The target was a DUF2624 domain-containing protein from Bacillaceae, or possibly one domain of it: MNLYQQLVKQKLKTITPEELVAYSQDYGLPITVSQAKKILHLARTNDINVFDPQERKKWVRELAKITSPEIAKKANELFLKFVQKK

The starting binder was a nanobody of 124 residues: EVQLVESGGGLVQPGGSLRLSCAASGFILMFYAMSWVRQAPGKGLEWIGRILVFGDTDYNPSLESLVTISRDNSKNTLYLQMNSLRAEDTATYYCARIALGQGRLPGLAGLDVWGQGTTVTVSS

Predicted complex (target, then binder):
Amino acid sequence: MNLYQQLVKQKLKTITPEELVAYSQDYGLPITVSQAKKILHLARTNDINVFDPQERKKWVRELAKITSPEIAKKANELFLKFVQKK
Amino acid sequence: EVQLVESGGGLVQPGGSLRLSCAASGFILMFYAMSWVRQAPGKGLEWIGRILVFGDTDYNPSLESLVTISRDNSKNTLYLQMNSLRAEDTATYYCARIALGQGRLPGLAGLDVWGQGTTVTVSS
Repeated sequence: MNLYQQLVKQKLKTITPEELVAYSQDYGLPITVSQAKKILHLARTNDINVFDPQERKKWVRELAKITSPEIAKKANELFLKFVQKK
Repeated sequence: EVQLVESGGGLVQPGGSLRLSCAASGFILMFYAMSWVRQAPGKGLEWIGRILVFGDTDYNPSLESLVTISRDNSKNTLYLQMNSLRAEDTATYYCARIALGQGRLPGLAGLDVWGQGTTVTVSS
């Protein structure tokens, strides 16, 4: 796991629900603080590796349940773009 | 301490190119949207463009063909590439951090941390 992935994983452990909402607003993926809390709780209790494609597919499905299929699809597309850029 | 330090300014001939650097310390650059702004002598601030957290860029339409914003996350450094420089591009160039959630505001809004600037002079 490279330095980039370590930084992202650490951020996922420390990010607040309010920060997640702020990021979501910047990318046109409006979520509520309540949804952000659910997202972070799920991610942290399952120790999800977002860089593993199979774990990420399961995560996208759970994200869609918390938010919507449209938000989950866009979030996955943005994440893949983020991972492909260095 | 959160800090931005620009470098790479200097004297360049018309038609030339220059790459400015912005070294960030006290925060991790890749988790923030960042802007470049300039101020010509005796003029107001002019927004150049920004790079968002996921790498998308957005430019002032009047400068879009002349500039490119990029970053190197391993060096915690933001860059501004400028080409085909003209006398009117003479200015002090600043990098600035965009506060979280403010990356969609008009270009000069939401800038919470500024560098001291680096001066570019375009002259024959």

Let's look at the site, numbering each chain sequentially rather than by an antibody scheme. It was mostly helical. In the nanobody's CDR1, Ile28, Met30 and Phe31 covered target Tyr4, Leu7, Val8 and Lys11. In CDR2, Leu52, Val53 and Phe54 met target Tyr27, Leu78 and Phe82, while Asp56 paired with target Lys81. CDR3 laid Leu100 against target Glu19 and Tyr23, then hydrogen-bonded to target Asp26 through residues 101 to 104.

Every structure and binding outcome here came from computation, and none from experiment. Each design was made from, and compared with, the best one so far, which I'll call the parent.

We begin in CDR2 with p.Val53Ile, which was predicted to bind better. Valine had touched target Phe82 and made a backbone hydrogen bond to target Tyr27. Isoleucine exchanged those contacts for packing against target Tyr23 and Tyr27, its extra carbon plausibly helping it reach the aromatic rings. This design became the parent.

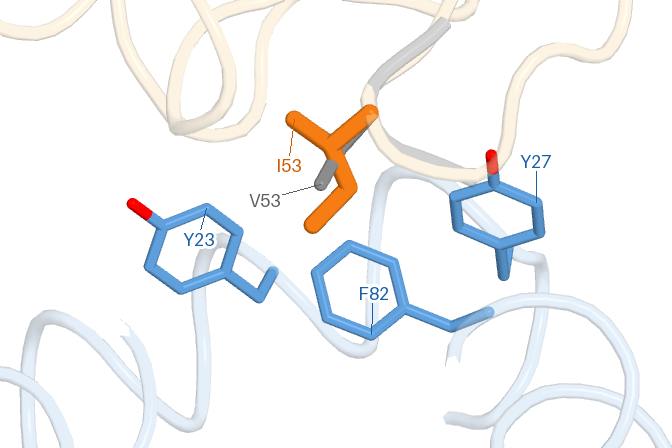
Here is p.Val53Ile beside target Tyr23, Tyr27 and Phe82, with the old side chain gray, the new one orange and target residues blue. Only one of the repeated predictions is pictured each time, with dashes for its possible hydrogen bonds; a bond that most other predictions lack is treated as absent in the text.

Next door, p.Phe54Leu was predicted to be tolerated, with little change either way. Phenylalanine had rested against target Tyr27, Leu78 and Phe82; leucine kept the aromatic partners and traded Leu78 for Lys81. A smaller hydrophobic group apparently sufficed, but the parent kept Phe54.

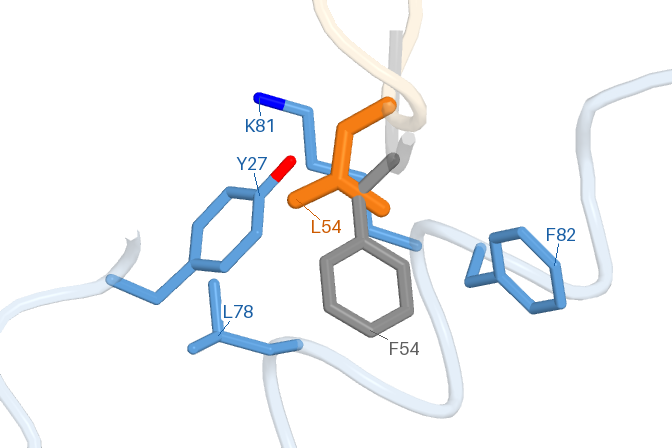
This is p.Phe54Leu among target Tyr27, Leu78, Lys81 and Phe82.

In CDR1, p.Phe31Asp was predicted to be severely damaging. The ring had lain across target Leu7, Val8 and Lys11, with a backbone hydrogen bond to target Tyr23. With aspartate, the nanobody could not be placed reliably. A short, charged side chain was probably a poor substitute on this largely nonpolar surface, and Phe31 stayed.

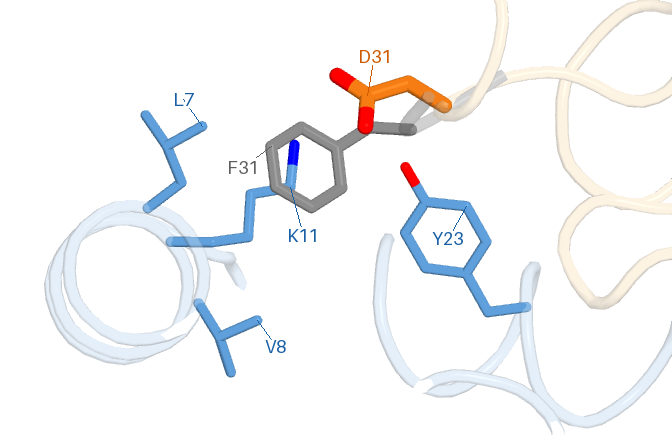
The view shows p.Phe31Asp with target Leu7, Val8, Lys11 and Tyr23.

The design p.Ile53Met + p.Leu100Asp, spanning CDR2 and CDR3, was predicted to bind far more weakly. In the parent, Ile53 had contacted target Tyr23 and Tyr27, and Leu100 target Glu19 and Tyr23. The new complex was too uncertain to read contacts from. Aspartate may have been repelled by Glu19, but neither mutation was tried alone, so the blame could not be assigned. Both were dropped.

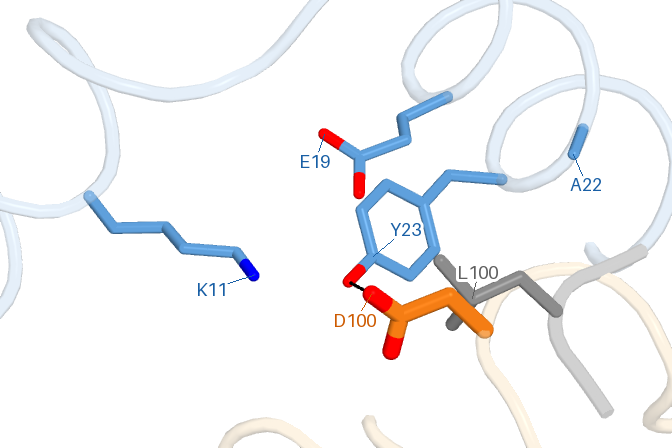
Here p.Leu100Asp appears with target Lys11, Glu19, Ala22 and Tyr23.

Further along CDR3, p.Gly103Leu was predicted to bind much more tightly. Glycine had offered only a backbone hydrogen bond to target Asp26. Leucine preserved it and added packing against target Asp26 and Tyr27. Elsewhere, binder Ile53 gained contact with target Phe82, while binder Arg104 stopped leaning on Asp26. The likely explanation was that leucine covered surface that glycine had left bare, without sacrificing the backbone bond. This became the new parent.

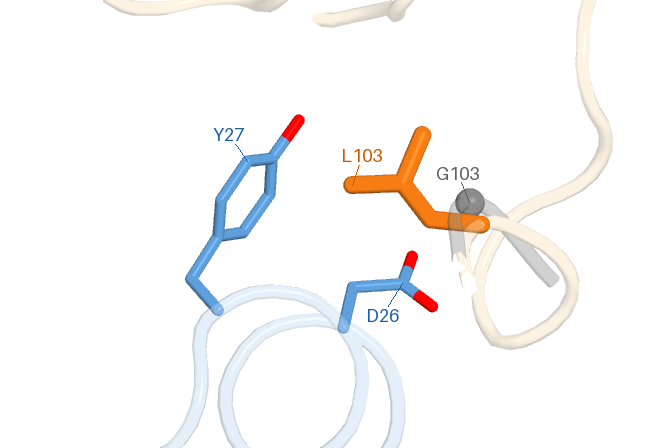
We see p.Gly103Leu next to target Asp26 and Tyr27.

In the same loop, p.Gly101His + p.Arg104Gln was predicted to bind worse. Histidine retained glycine's backbone bond to target Asp26, touched target Ala22 and Gln25, and hydrogen-bonded to the latter. Arginine, which by now bonded to the backbone of Gln25, gave way to a glutamine that only grazed Asp26. Binder Ile53 also lost target Phe82 and gained a backbone bond to target Tyr27. The losses may have outweighed the additions, though the two mutations could not be separated. The parent stood.

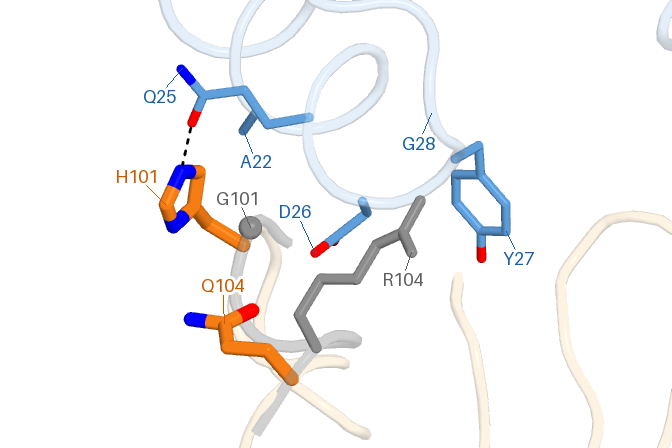
This shows p.Gly101His + p.Arg104Gln with target Ala22, Gln25, Asp26 and Tyr27.

Then came p.Leu100Trp, predicted to be strongly damaging. Tryptophan kept leucine's contacts with target Glu19 and Tyr23 and extended to target Lys11 and Ile15, but binder Leu52 lost touch with target Tyr27. Perhaps accommodating the bulky ring disturbed the fit nearby. Reaching more of the target had not made a better design, and leucine remained.

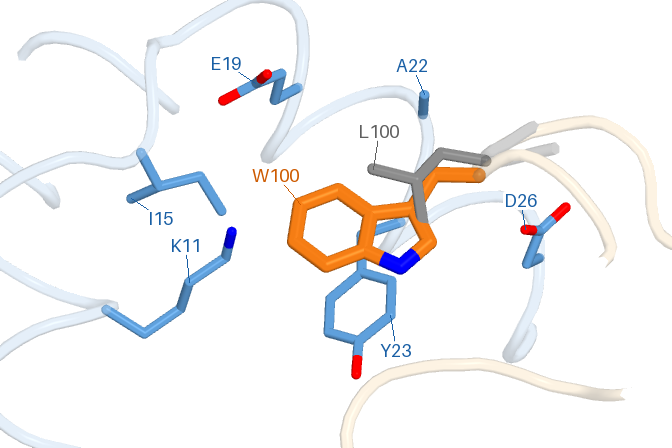
Around p.Leu100Trp are target Lys11, Ile15, Glu19 and Tyr23.

With p.Leu100Ile + p.Gly101Glu, the nanobody was predicted to bind far worse. Isoleucine held on to target Tyr23 but swapped Glu19 for Ala22. Glutamate also touched Ala22 and kept the backbone bond to target Asp26, whereas binder Gln102 lost its own bond to that residue. Binder Ile53 again traded target Phe82 for a backbone bond to Tyr27. An added acid near Asp26, or branching close to the backbone at position 100, could have unsettled the loop. Neither mutation was kept.

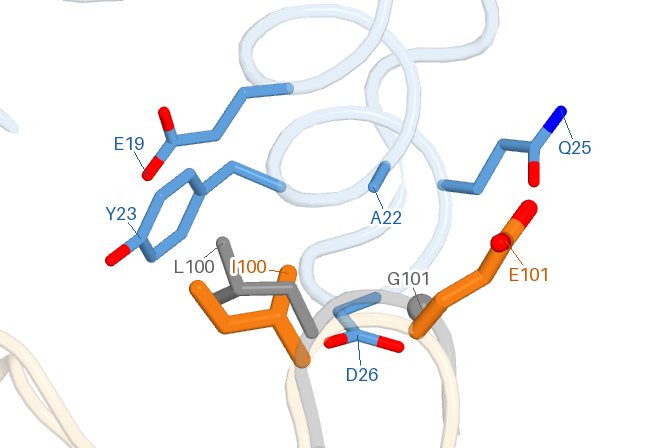
Here is p.Leu100Ile + p.Gly101Glu with target Glu19, Ala22, Tyr23 and Asp26.

The mutation p.Leu100Met was predicted to be damaging. Methionine met the same target residues as leucine, Glu19 and Tyr23. Binder Arg104 lost its bond to the backbone of target Gln25, while binder Ile53 gained a backbone bond to target Tyr27. These contacts did not clearly explain the result, although holding a more flexible side chain still may have carried a cost. The parent was unchanged.

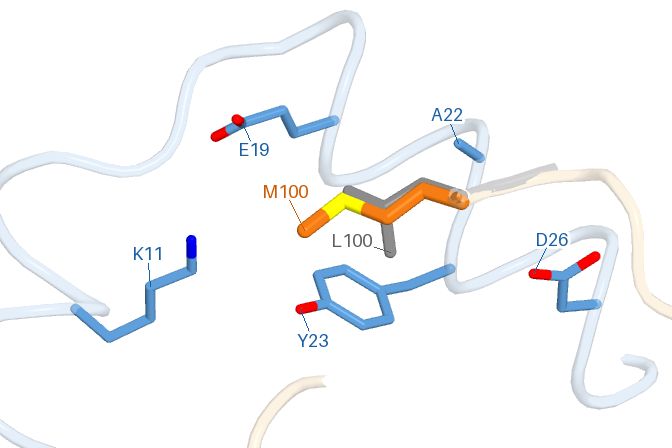
This view places p.Leu100Met among target Lys11, Glu19, Ala22 and Tyr23.

Combining CDR2 and CDR3 mutations, p.Ile53Lys + p.Arg104His was predicted to bind much more weakly. Ile53 had nestled among target Tyr23, Tyr27 and Phe82, and Arg104 had bonded to the backbone of target Gln25. No trustworthy arrangement emerged for the new design. Burying lysine's charge in that aromatic patch would plausibly be costly, but losing arginine could also have mattered. The pair was set aside.

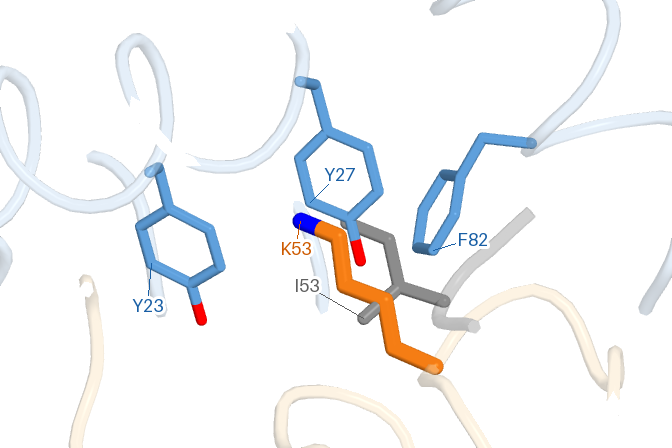
We see p.Ile53Lys with target Tyr23, Tyr27 and Phe82.

Back in CDR3, p.Leu100Tyr was predicted to bind more weakly. Tyrosine maintained leucine's contacts with target Glu19 and Tyr23, and added both packing and a hydrogen bond with target Lys11. The contacts alone did not account for the decline; a flat ring may simply have fitted less comfortably. Leu100 was retained.

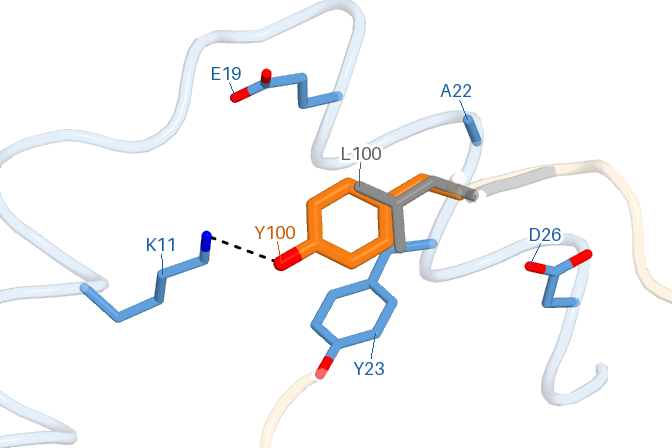
Here p.Leu100Tyr is drawn with target Lys11, Glu19, Ala22 and Tyr23.

The pair p.Ile28Phe + p.Leu52Ile, in CDR1 and CDR2, was predicted to be advantageous. Each position kept its partner, target Leu7 for residue 28 and target Tyr27 for residue 52, while binder Phe31 lost contact with target Val8. A closer match of hydrophobic shapes was possible, but the contacts gave no clear reason, and neither mutation could be credited alone. Both went forward into the new parent.

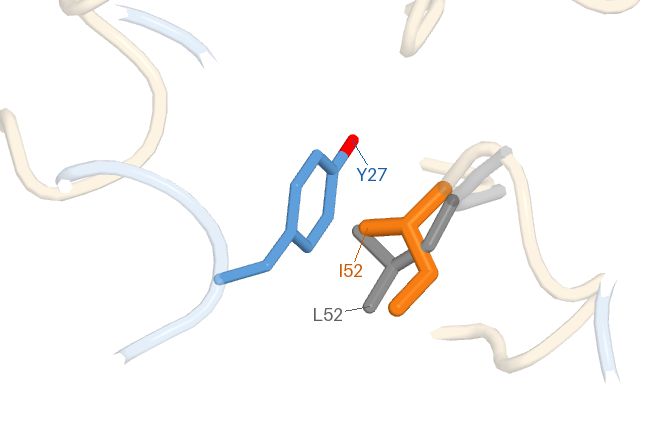
This is p.Leu52Ile beside target Tyr27.

In CDR2, p.Asp56Glu was predicted to bind about as well as the parent. The longer acid preserved the salt bridge to target Lys81, and binder Phe31 regained target Val8. The flexible lysine could presumably accommodate either length. With no clear advantage to the change, Asp56 stayed.

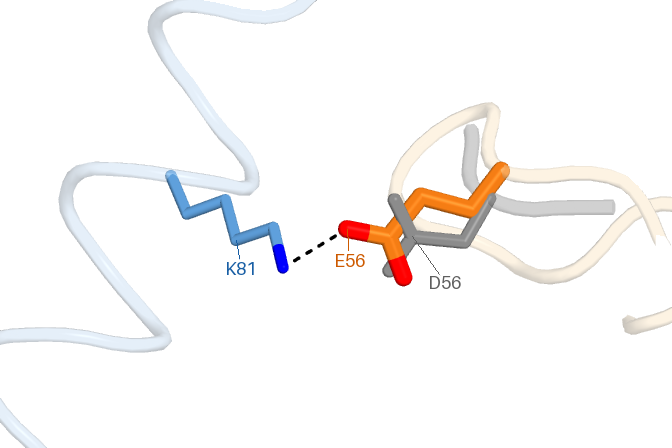
The view shows p.Asp56Glu and target Lys81.

The design carrying p.Leu100Phe was predicted to bind worse. Phenylalanine added target Lys11 to leucine's partners, Glu19 and Tyr23, and binder Phe31 picked up target Val8. As with tyrosine and tryptophan, wider contact brought no benefit, suggesting that leucine's particular shape mattered more than hydrophobic bulk. The mutation was not adopted.

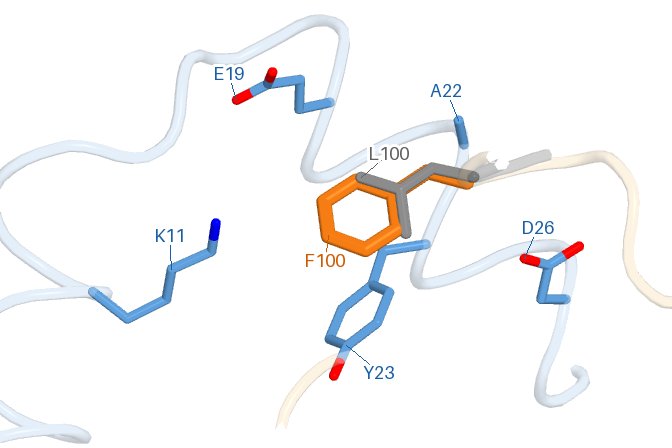
Around p.Leu100Phe are target Lys11, Glu19, Ala22 and Tyr23.

On the current parent, p.Phe54Leu was again predicted to be tolerated. Phenylalanine now touched target Tyr27, Leu78, Lys81 and Phe82. Leucine kept all but Leu78, and binder Ile53 gained a backbone bond to Tyr27. Essentially unchanged outcomes in two backgrounds suggested that the Leu78 contact was dispensable. The parent still kept Phe54.

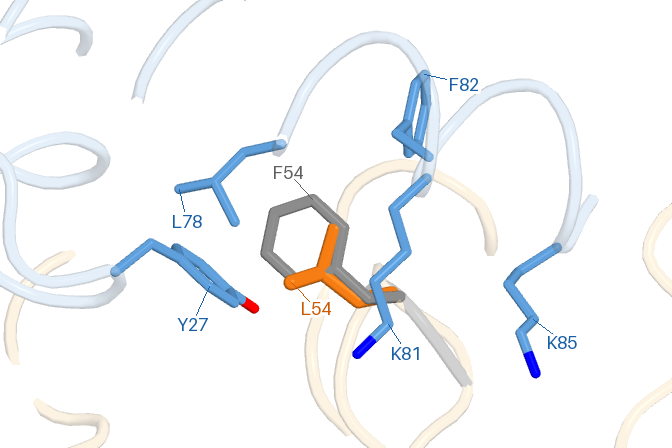
Here is p.Phe54Leu with target Tyr27, Leu78, Lys81, Phe82 and Lys85.

In CDR1, p.Phe31Trp was predicted to be roughly neutral. Like phenylalanine, tryptophan lay against target Lys11 and Phe82 and made a backbone hydrogen bond to target Tyr23, but it touched target Val8 in place of Leu7. This patch apparently had room for a larger ring without rewarding it, so Phe31 remained.

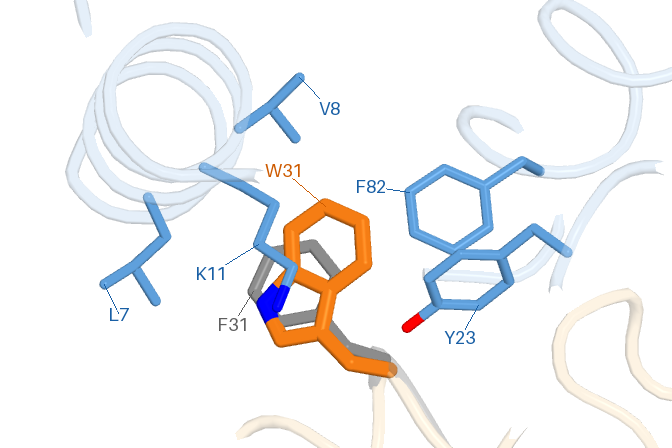
We see p.Phe31Trp among target Leu7, Val8, Lys11, Tyr23 and Phe82.

The best design overall carried p.Ile28Phe + p.Leu52Ile + p.Val53Ile + p.Gly103Leu, giving this sequence: EVQLVESGGGLVQPGGSLRLSCAASGFFLMFYAMSWVRQAPGKGLEWIGRIIIFGDTDYNPSLESLVTISRDNSKNTLYLQMNSLRAEDTATYYCARIALGQLRLPGLAGLDVWGQGTTVTVSS

It was predicted to bind far better than the starting nanobody, and its interface was modelled with confidence. In that model, binder Met30 touched target Tyr4, Leu7 and Phe82, and framework Asn73 rested against target Lys86 and hydrogen-bonded to its backbone.

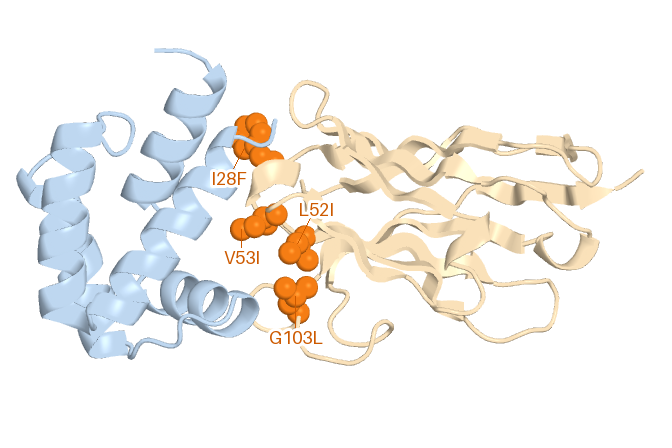
The whole complex is shown with the target pale blue, the binder pale orange and the side chains that differ from the start as orange spheres.

So what did this target want from a binder? The predictions favored hydrophobic cover for target Tyr23, Tyr27 and Phe82, most clearly from isoleucine at binder position 53 and leucine at 103, alongside backbone hydrogen bonds from binder residues 101 to 103 to target Asp26. They also favored binder Phe28 and Ile52 as a pair. There was latitude elsewhere on the nanobody: phenylalanine or tryptophan at 31, phenylalanine or leucine at 54, and either acid at 56, opposite target Lys81.

Binder position 100 was more particular, with leucine preferred over methionine and every aromatic tried. The predictions argued against aspartate at 31 and, less conclusively because those mutations came in pairs, against charges at 53, 100 and 101 or replacing Arg104. Above all, they favored nonpolar side chains that fitted their patch, and extra contacts alone were no assurance of that fit.